# Nanobody design against a Bifidobacterium GIY-YIG domain-containing protein

Target sequence: MTISFPRIIFPLELFGHYRENDKASWKNTLSRQQGVYVITNTDNGKLYVGSATGRNGIYQRWQDYIRDGHGNDTGLIAIVKQHGLEYVQAHFRYTLLEHYDFTVPKDVVLARESYWKETLDTRKHGYNGN

Starting nanobody, numbered sequentially along the chain: QVQLQESGGGLVQAGGSLRLSCAASGRTSSTKVMGWFRQAPGKEREFVATVLGLISLIVYADFVKGRFTLSRDNAKNMVYLQMNSLKPEDTAVYYCGASKSYANYVSPSNYNYWGQGTQVTVSS

Folding the sequences together gives this model.
Amino acid sequence: MTISFPRIIFPLELFGHYRENDKASWKNTLSRQQGVYVITNTDNGKLYVGSATGRNGIYQRWQDYIRDGHGNDTGLIAIVKQHGLEYVQAHFRYTLLEHYDFTVPKDVVLARESYWKETLDTRKHGYNGN
Amino acid sequence: QVQLQESGGGLVQAGGSLRLSCAASGRTSSTKVMGWFRQAPGKEREFVATVLGLISLIVYADFVKGRFTLSRDNAKNMVYLQMNSLKPEDTAVYYCGASKSYANYVSPSNYNYWGQGTQVTVSS
Repeated sequence: MTISFPRIIFPLELFGHYRENDKASWKNTLSRQQGVYVITNTDNGKLYVGSATGRNGIYQRWQDYIRDGHGNDTGLIAIVKQHGLEYVQAHFRYTLLEHYDFTVPKDVVLARESYWKETLDTRKHGYNGN
Repeated sequence: QVQLQESGGGLVQAGGSLRLSCAASGRTSSTKVMGWFRQAPGKEREFVATVLGLISLIVYADFVKGRFTLSRDNAKNMVYLQMNSLKPEDTAVYYCGASKSYANYVSPSNYNYWGQGTQVTVSS
């Protein structure tokens, strides 16, 4: 198996626009975007919905997850404590649901995050707390 | 309320390919997840691949390793499983399942509807 970015699933439109082999291009694009995403635990099917509204965008937020397994999210911290970082690295997949440039107010992005938590039922059947 | 019918199973040599189809009928608009499971004799039904309908997210079991591809035709209420590079250990009855919930979609216990299954046999 060739391992490049197998844990990140991009919308076809975004990935195709910036070419699949140009990591610098998609890094630059994702660093300039806010977004709503879902993390999938492929071992048990549970989902976590999150958003990136910070100045360094989606790329930095996903880098945090890759680095420590949890990005300081309480529900994900518990998984890393229980199973270890290697478990998260093996089973977590990251899917971008929506993306926005930084002219879009944070409140709009956060409202979309709440919409997806409700739609995917992650508060009841996933890793999202309240 | 939802009826599922699998087809496309059969006997194939190792390294070969098969395409499974699942036709859904009835009140299919209420289903949120559709996917494939398999069961070998004496084993538990195990997750193969699924699609989360609203976001078109496709999740594969780790053993698939790129060999299987799930696809969907919403206009026809069809879900397909293209199986390539088949191995003898892929021999099983393959079931199509559908769920009204996104919760625990890799667990067969959370699926509301099942087809009758289609046999896949991979000879060495």

All structures are predictions, and whether a mutation strengthens, weakens or maintains binding is likewise computed, not measured.

## Step 1: S101->T and Y105->N

What happens when the nanobody's CDR3 gains a methyl group at 101 and trades its ring at 105 for an amide?

Result: The variant ranks worse and is dropped. In the baseline, S101 grazes target D121, while Y105 rests against target strand residues G45 and L47. The variant cannot be placed reliably. Losing the ring is a plausible cause, but the two mutations are not separated.

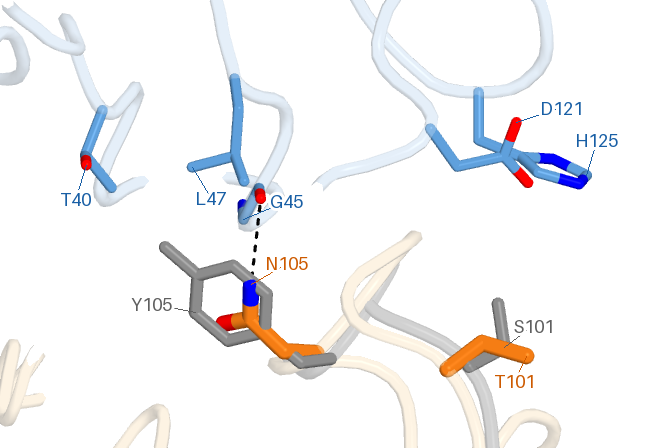
S101->T and Y105->N near target G45, L47 and D121, with old side chains gray, new ones orange and target residues blue. Each close-up shows one of several predicted models, with close polar atoms joined by dashes; the discussion ignores those that don't recur across predictions.

## Step 2: L52->I and Y105->F

How does the design respond to a leucine isomer in CDR2 and the removal of a hydroxyl in CDR3?

Result: It ranks far better and becomes the baseline. I52 still meets target L47, and F105 still covers target G45 and L47, although binder L57 loses target T95. A wholly nonpolar ring may suit this patch, but the contacts do not explain so large a gain or assign it to either mutation.

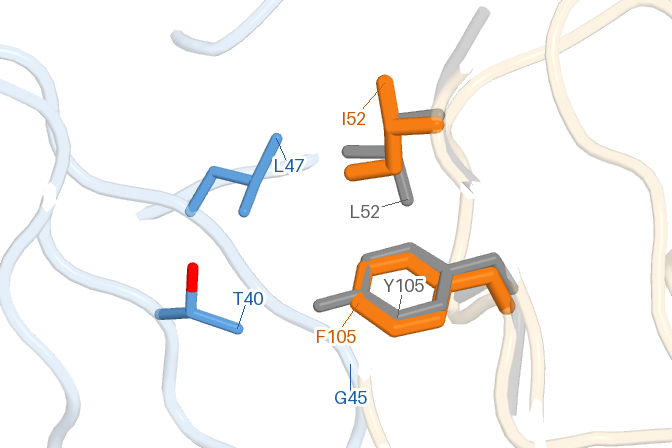
L52->I and Y105->F beside target T40, G45 and L47.

## Step 3: N104->G

What follows from removing this CDR3 side chain?

Result: The design ranks better, and G104 is carried forward. N104 only brushes target N44 and G45; glycine does the same and also skims target K46. Next door, binder F105 exchanges its contact with target L47 for one with T40. Glycine allows backbone angles that other residues resist, which may help the ring settle.

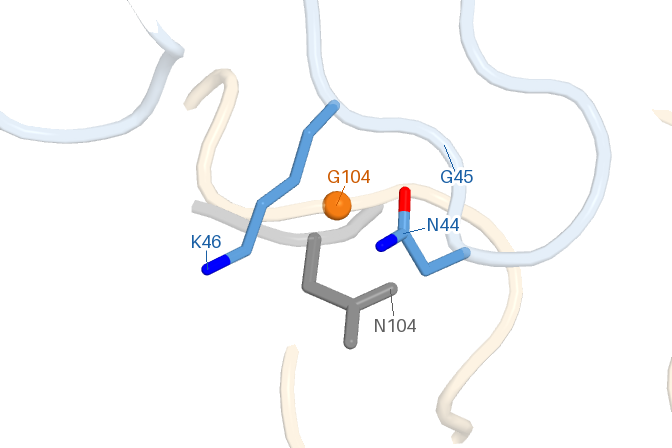
N104->G alongside target N44, G45 and K46.

## Step 4: Y102->F and A103->T

What if CDR3 loses a hydroxyl at 102 and gains one at 103?

Result: The pair ranks far worse and is discarded. F102 keeps tyrosine's contact with target L120 and adds T119. Where alanine rests against target H125, T103 also reaches L47 and hydrogen-bonds to the H125 backbone. Binder G104 gains a backbone hydrogen bond with target G45, but binder I52 loses target L47. The added contacts evidently do not compensate, and either mutation could be responsible.

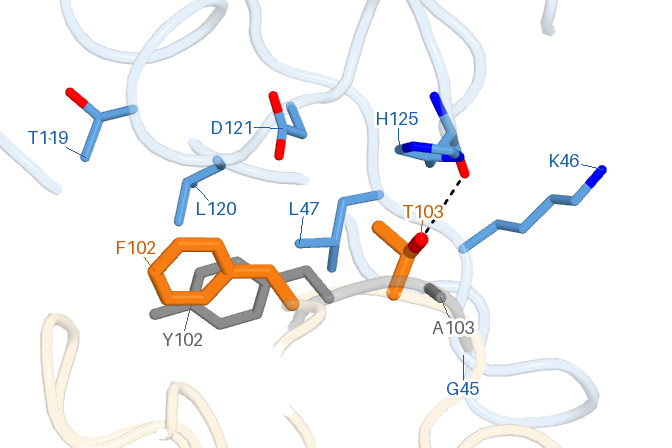
Y102->F and A103->T among target L47, T119, L120 and H125.

## Step 5: S101->Y and A103->L

How do two bulkier side chains fare in CDR3?

Result: They rank far worse, so the baseline stands. There, S101 lightly touches target H125 and A103 sits against it. With both enlarged, no dependable binding pose emerges. Crowding near H125 is a reasonable inference, though either residue could cause it.

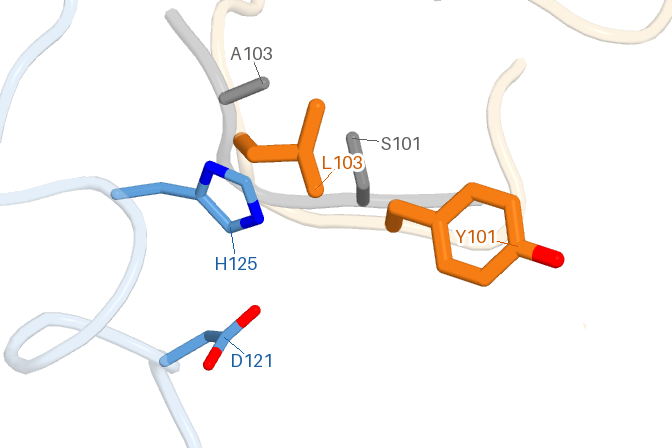
S101->Y and A103->L near target D121 and H125.

## Step 6: G53->L and K100->L

What is the effect of placing one leucine in CDR2 and another in CDR3?

Result: This variant ranks better, and both leucines join the baseline. Neither position makes a consistent target contact before or after, so the contacts offer no explanation. Replacing a flexible glycine or a charged lysine might steady the binder's own loops, but that is conjecture.

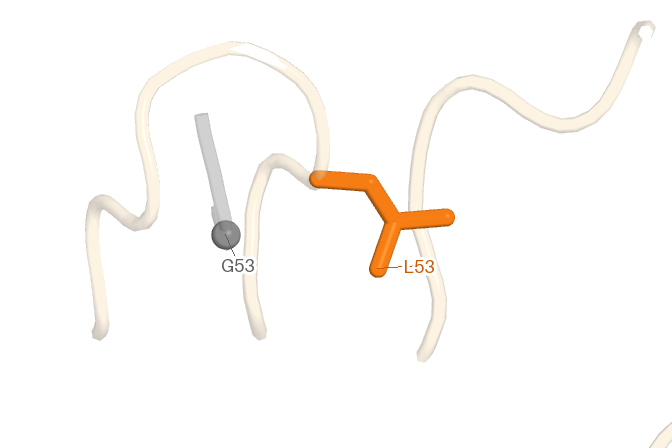
G53->L, with no target residue near enough to be drawn.

## Step 7: F105->W

How does a larger aromatic side chain fare at this CDR3 position?

Result: Tryptophan ranks far worse, and F105 stays. Both rings lie against target T40 and G45, and tryptophan adds a hydrogen bond to the G45 backbone. Since this is the only mutation, the loss belongs to it. The site may favor a smaller ring without a polar group, even when that group finds a partner.

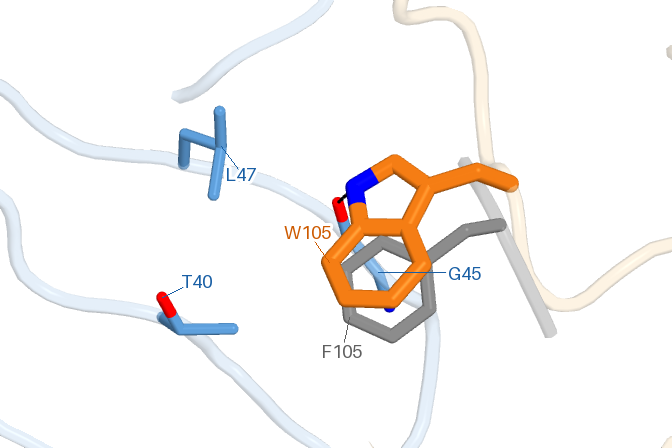
F105->W against target T40, G45 and L47.

## Step 8: A103->H and F105->T

What happens when CDR3 gains a ring at 103 and gives one up at 105?

Result: The design ranks far worse and is set aside. H103 keeps alanine's contact with target H125, adds L47, D121 and T122, and hydrogen-bonds to the backbone of target L47, L120 and D121. T105 merely grazes target N44 and G45, where phenylalanine covers T40 and G45. Burying a polar histidine and uncovering the strands could each be costly.

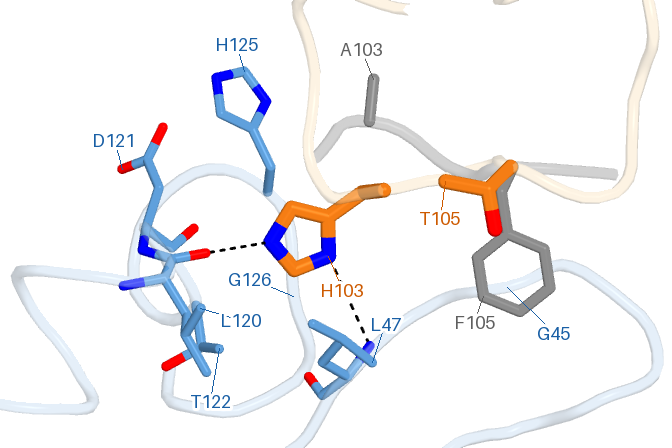
A103->H and F105->T among target G45, L47, L120, D121 and H125.

## Step 9: I58->M

What does a flexible, unbranched side chain do at this CDR2 position?

Result: The ranking is essentially unchanged, and the baseline keeps I58. Isoleucine makes only glancing contact with target strand residue R93, while M58 hydrogen-bonds to it through the binder backbone. That bond needs no particular side chain, which fits a tolerant position.

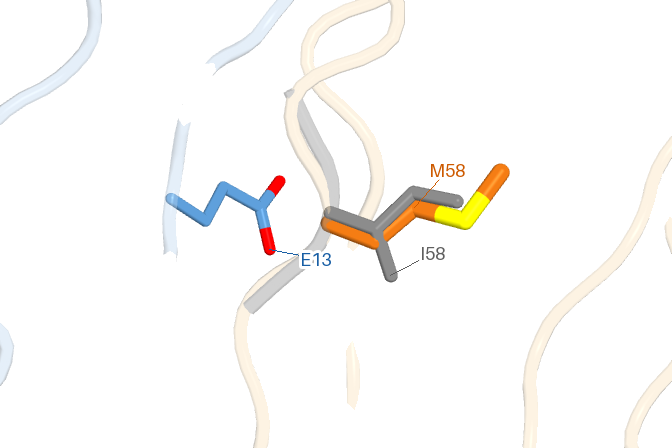
I58->M with target E13.

## Step 10: L54->V and I58->A

What comes of shortening two nonpolar CDR2 side chains?

Result: The variant ranks about level with the baseline and is not adopted. L54 touches target helix residue W116 and makes a backbone hydrogen bond to target R7; V54 keeps W116, loses the bond and adds target T119. A58 no longer reaches target R93. Elsewhere, binder V59 gains target T40 and binder Y102 gains target H125. Small losses and gains may balance.

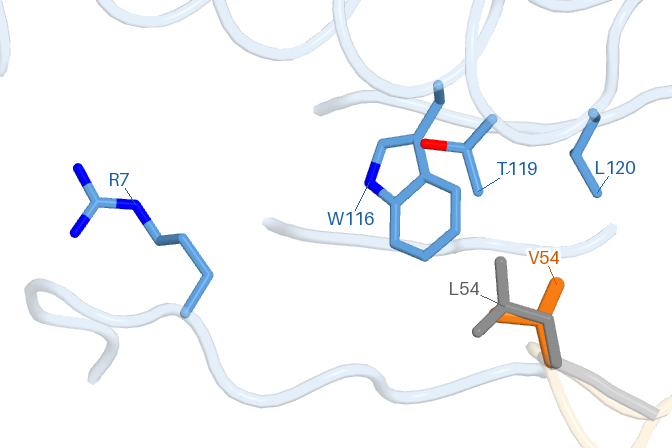
L54->V near target R7, W116, T119 and L120.

## Step 11: I55->V and V106->E

What if CDR2 loses a carbon at 55 while CDR3 gains a negative charge at 106?

Result: The combination ranks far worse and is rejected. In the baseline, I55 nestles against target R7, L97 and W116, and V106 leans on target loop residue N44. The variant's position on the target is uncertain. Valine may underfill the first site, or glutamate may be unwelcome near the acidic target D43.

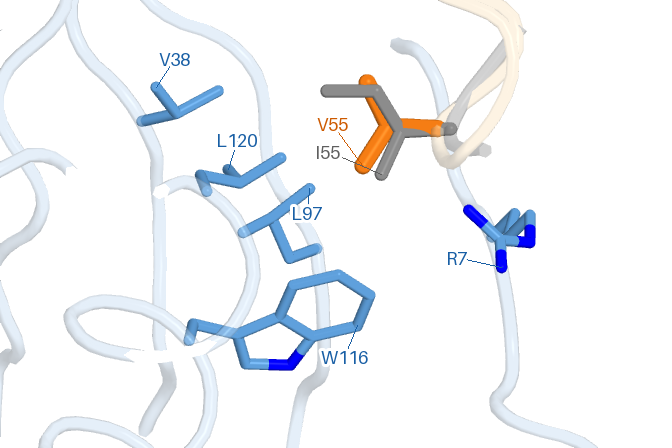
I55->V overlaid on the baseline pose, with target R7, V38, L97, W116 and L120.

## Step 12: I55->E

How does an acidic residue fare at binder position 55?

Result: It ranks far worse, and I55 is retained. Isoleucine's contacts with target R7, L97 and W116 give way to a complex that cannot be modelled with confidence. Although arginine could in principle pair with glutamate, the surroundings are largely hydrophobic, and stripping water from a charge there is probably expensive.

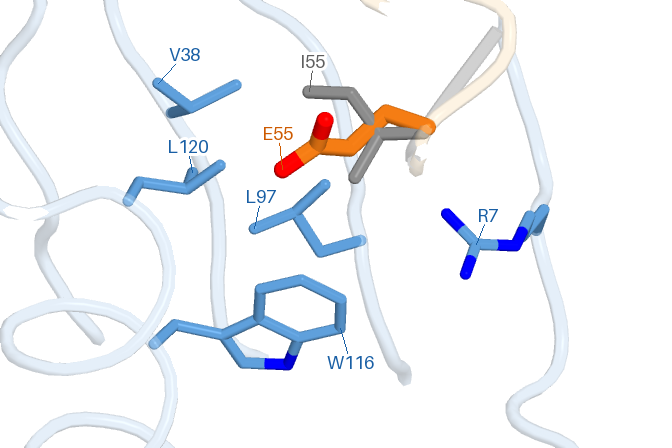
I55->E overlaid on the baseline pose, with target R7, V38, L97, W116 and L120.

## Step 13: I58->A and Y102->L

What happens with alanine at 58 in CDR2 and an aliphatic side chain at 102 in CDR3?

Result: This pair ranks far worse, leaving the baseline as it is. A58 loses the faint contact with target R93. L102 meets target L120 as tyrosine does, but the pose moves: binder I55 gains target L120, binder V59 gains target T40, and binder F105 swaps target T40 for L47. Because I58->A is tolerated in step 10, Y102->L is the likelier cause, though it is not isolated.

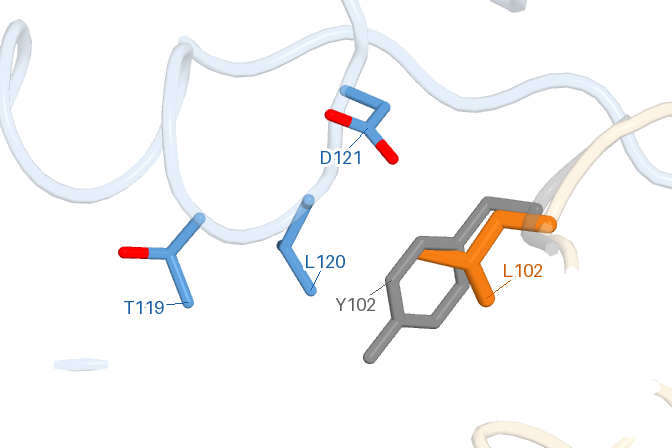
Y102->L beside target T119, L120 and D121.

## Step 14: Y102->S

What is the effect of a hydroxyl without the ring at 102?

Result: Serine ranks far worse, so Y102 remains. Tyrosine's nonpolar contact with target helix residue L120 is replaced by a hydrogen bond to that residue's backbone. Binder F105 gains target L47 and binder V106 gains target G45, without making up the loss. Together with the phenylalanine and leucine variants, this suggests that the whole tyrosine matters, though only serine is tested alone.

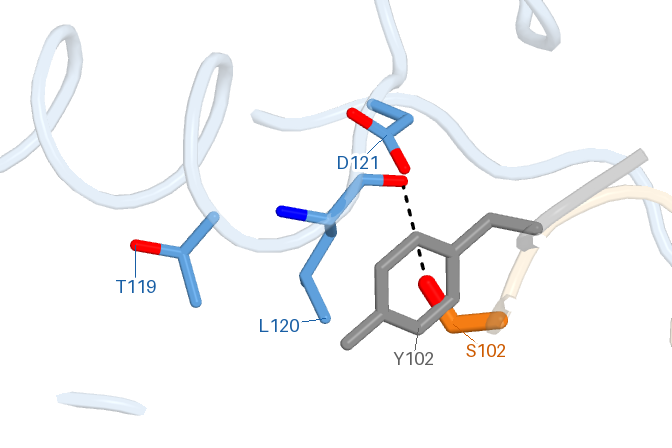
Y102->S beside target T119, L120 and D121.

## Step 15: I58->V and V106->I

What if isoleucine and valine trade places between CDR2 and CDR3?

Result: The exchange ranks worse and is not kept. V58 turns a light contact with target R93 into a backbone hydrogen bond. I106 keeps valine's contact with target N44 and extends to D43. Given the tolerance at 58, extra nonpolar bulk against this polar loop is the more probable cause.

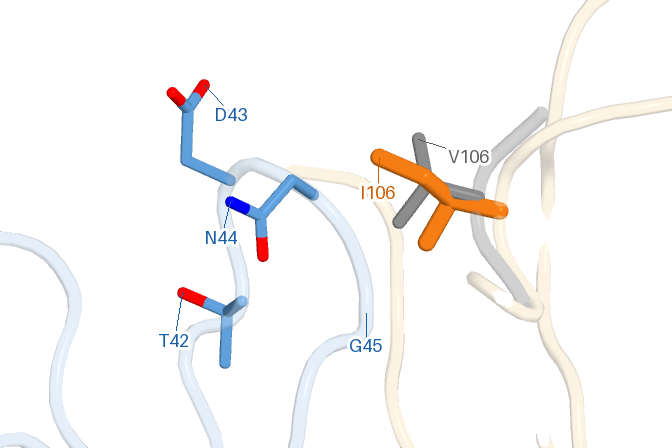
V106->I along target T42, D43, N44 and G45.

## Step 16: G104->N and F105->Y

How do the starting residues at these CDR3 positions fare in the current baseline?

Result: They rank worse, and G104 and F105 stay. Glycine brushes target N44 and G45, but N104 brushes only N44. Y105 still covers target G45 and hydrogen-bonds to its backbone, yet loses T40. Binder I55 gains target L120, and binder L57 gains target T40. The outcome agrees with steps 2 and 3, without apportioning the loss between the reversions.

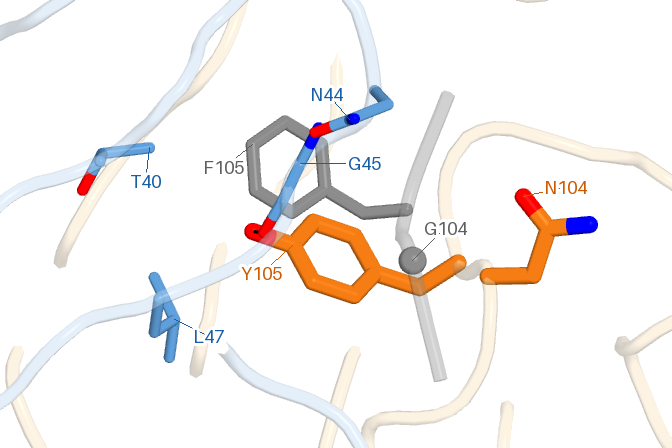
G104->N and F105->Y near target T40, N44, G45 and L47.

## The final design

The best design is the baseline from step 6, carrying L52->I, G53->L, K100->L, N104->G and Y105->F. It ranks far better than the start, and its interface is predicted with confidence.

Final sequence: QVQLQESGGGLVQAGGSLRLSCAASGRTSSTKVMGWFRQAPGKEREFVATVILLISLIVYADFVKGRFTLSRDNAKNMVYLQMNSLKPEDTAVYYCGASLSYAGFVSPSNYNYWGQGTQVTVSS

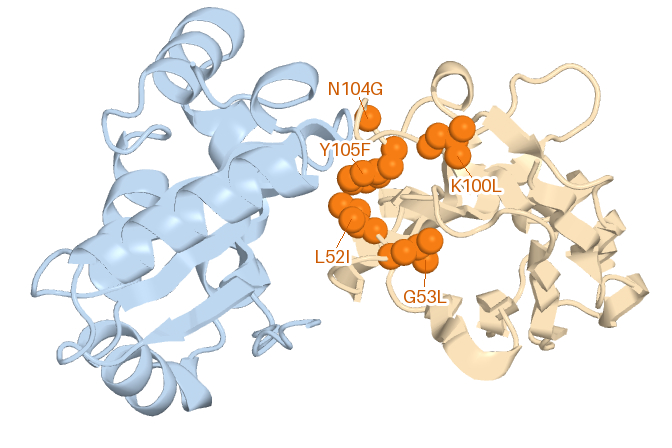
The whole final complex, with the target pale blue, the binder pale orange and side chains that differ from the start as orange spheres.

## What this target wants from a binder

The predictions favor a largely nonpolar surface spanning the target's strands and helices. In CDR2, I55 meets target R7, L97 and W116, with L54 also against W116. Binder I52, L57 and V59 cover target L47, T95 and T42, respectively. Position 58 appears tolerant, and valine is acceptable at 54 alongside A58.

In CDR3, the predictions favor tyrosine at 102 against target L120, alanine at 103 against target H125, glycine at 104, phenylalanine at 105 over target T40 and G45, and valine at 106 against target N44. The leucines at 53 and 100 help as a pair, without steady target contact.

The clearest things to avoid are glutamate at 55, serine at 102 and tryptophan at 105. Larger residues at 101, 103 or 106 and small polar ones at 105 also look unfavorable, although they appear only in paired mutations. Extra hydrogen bonds to the target backbone repeatedly accompany worse rankings, so they are no substitute for a well-fitted side chain in predicted binding.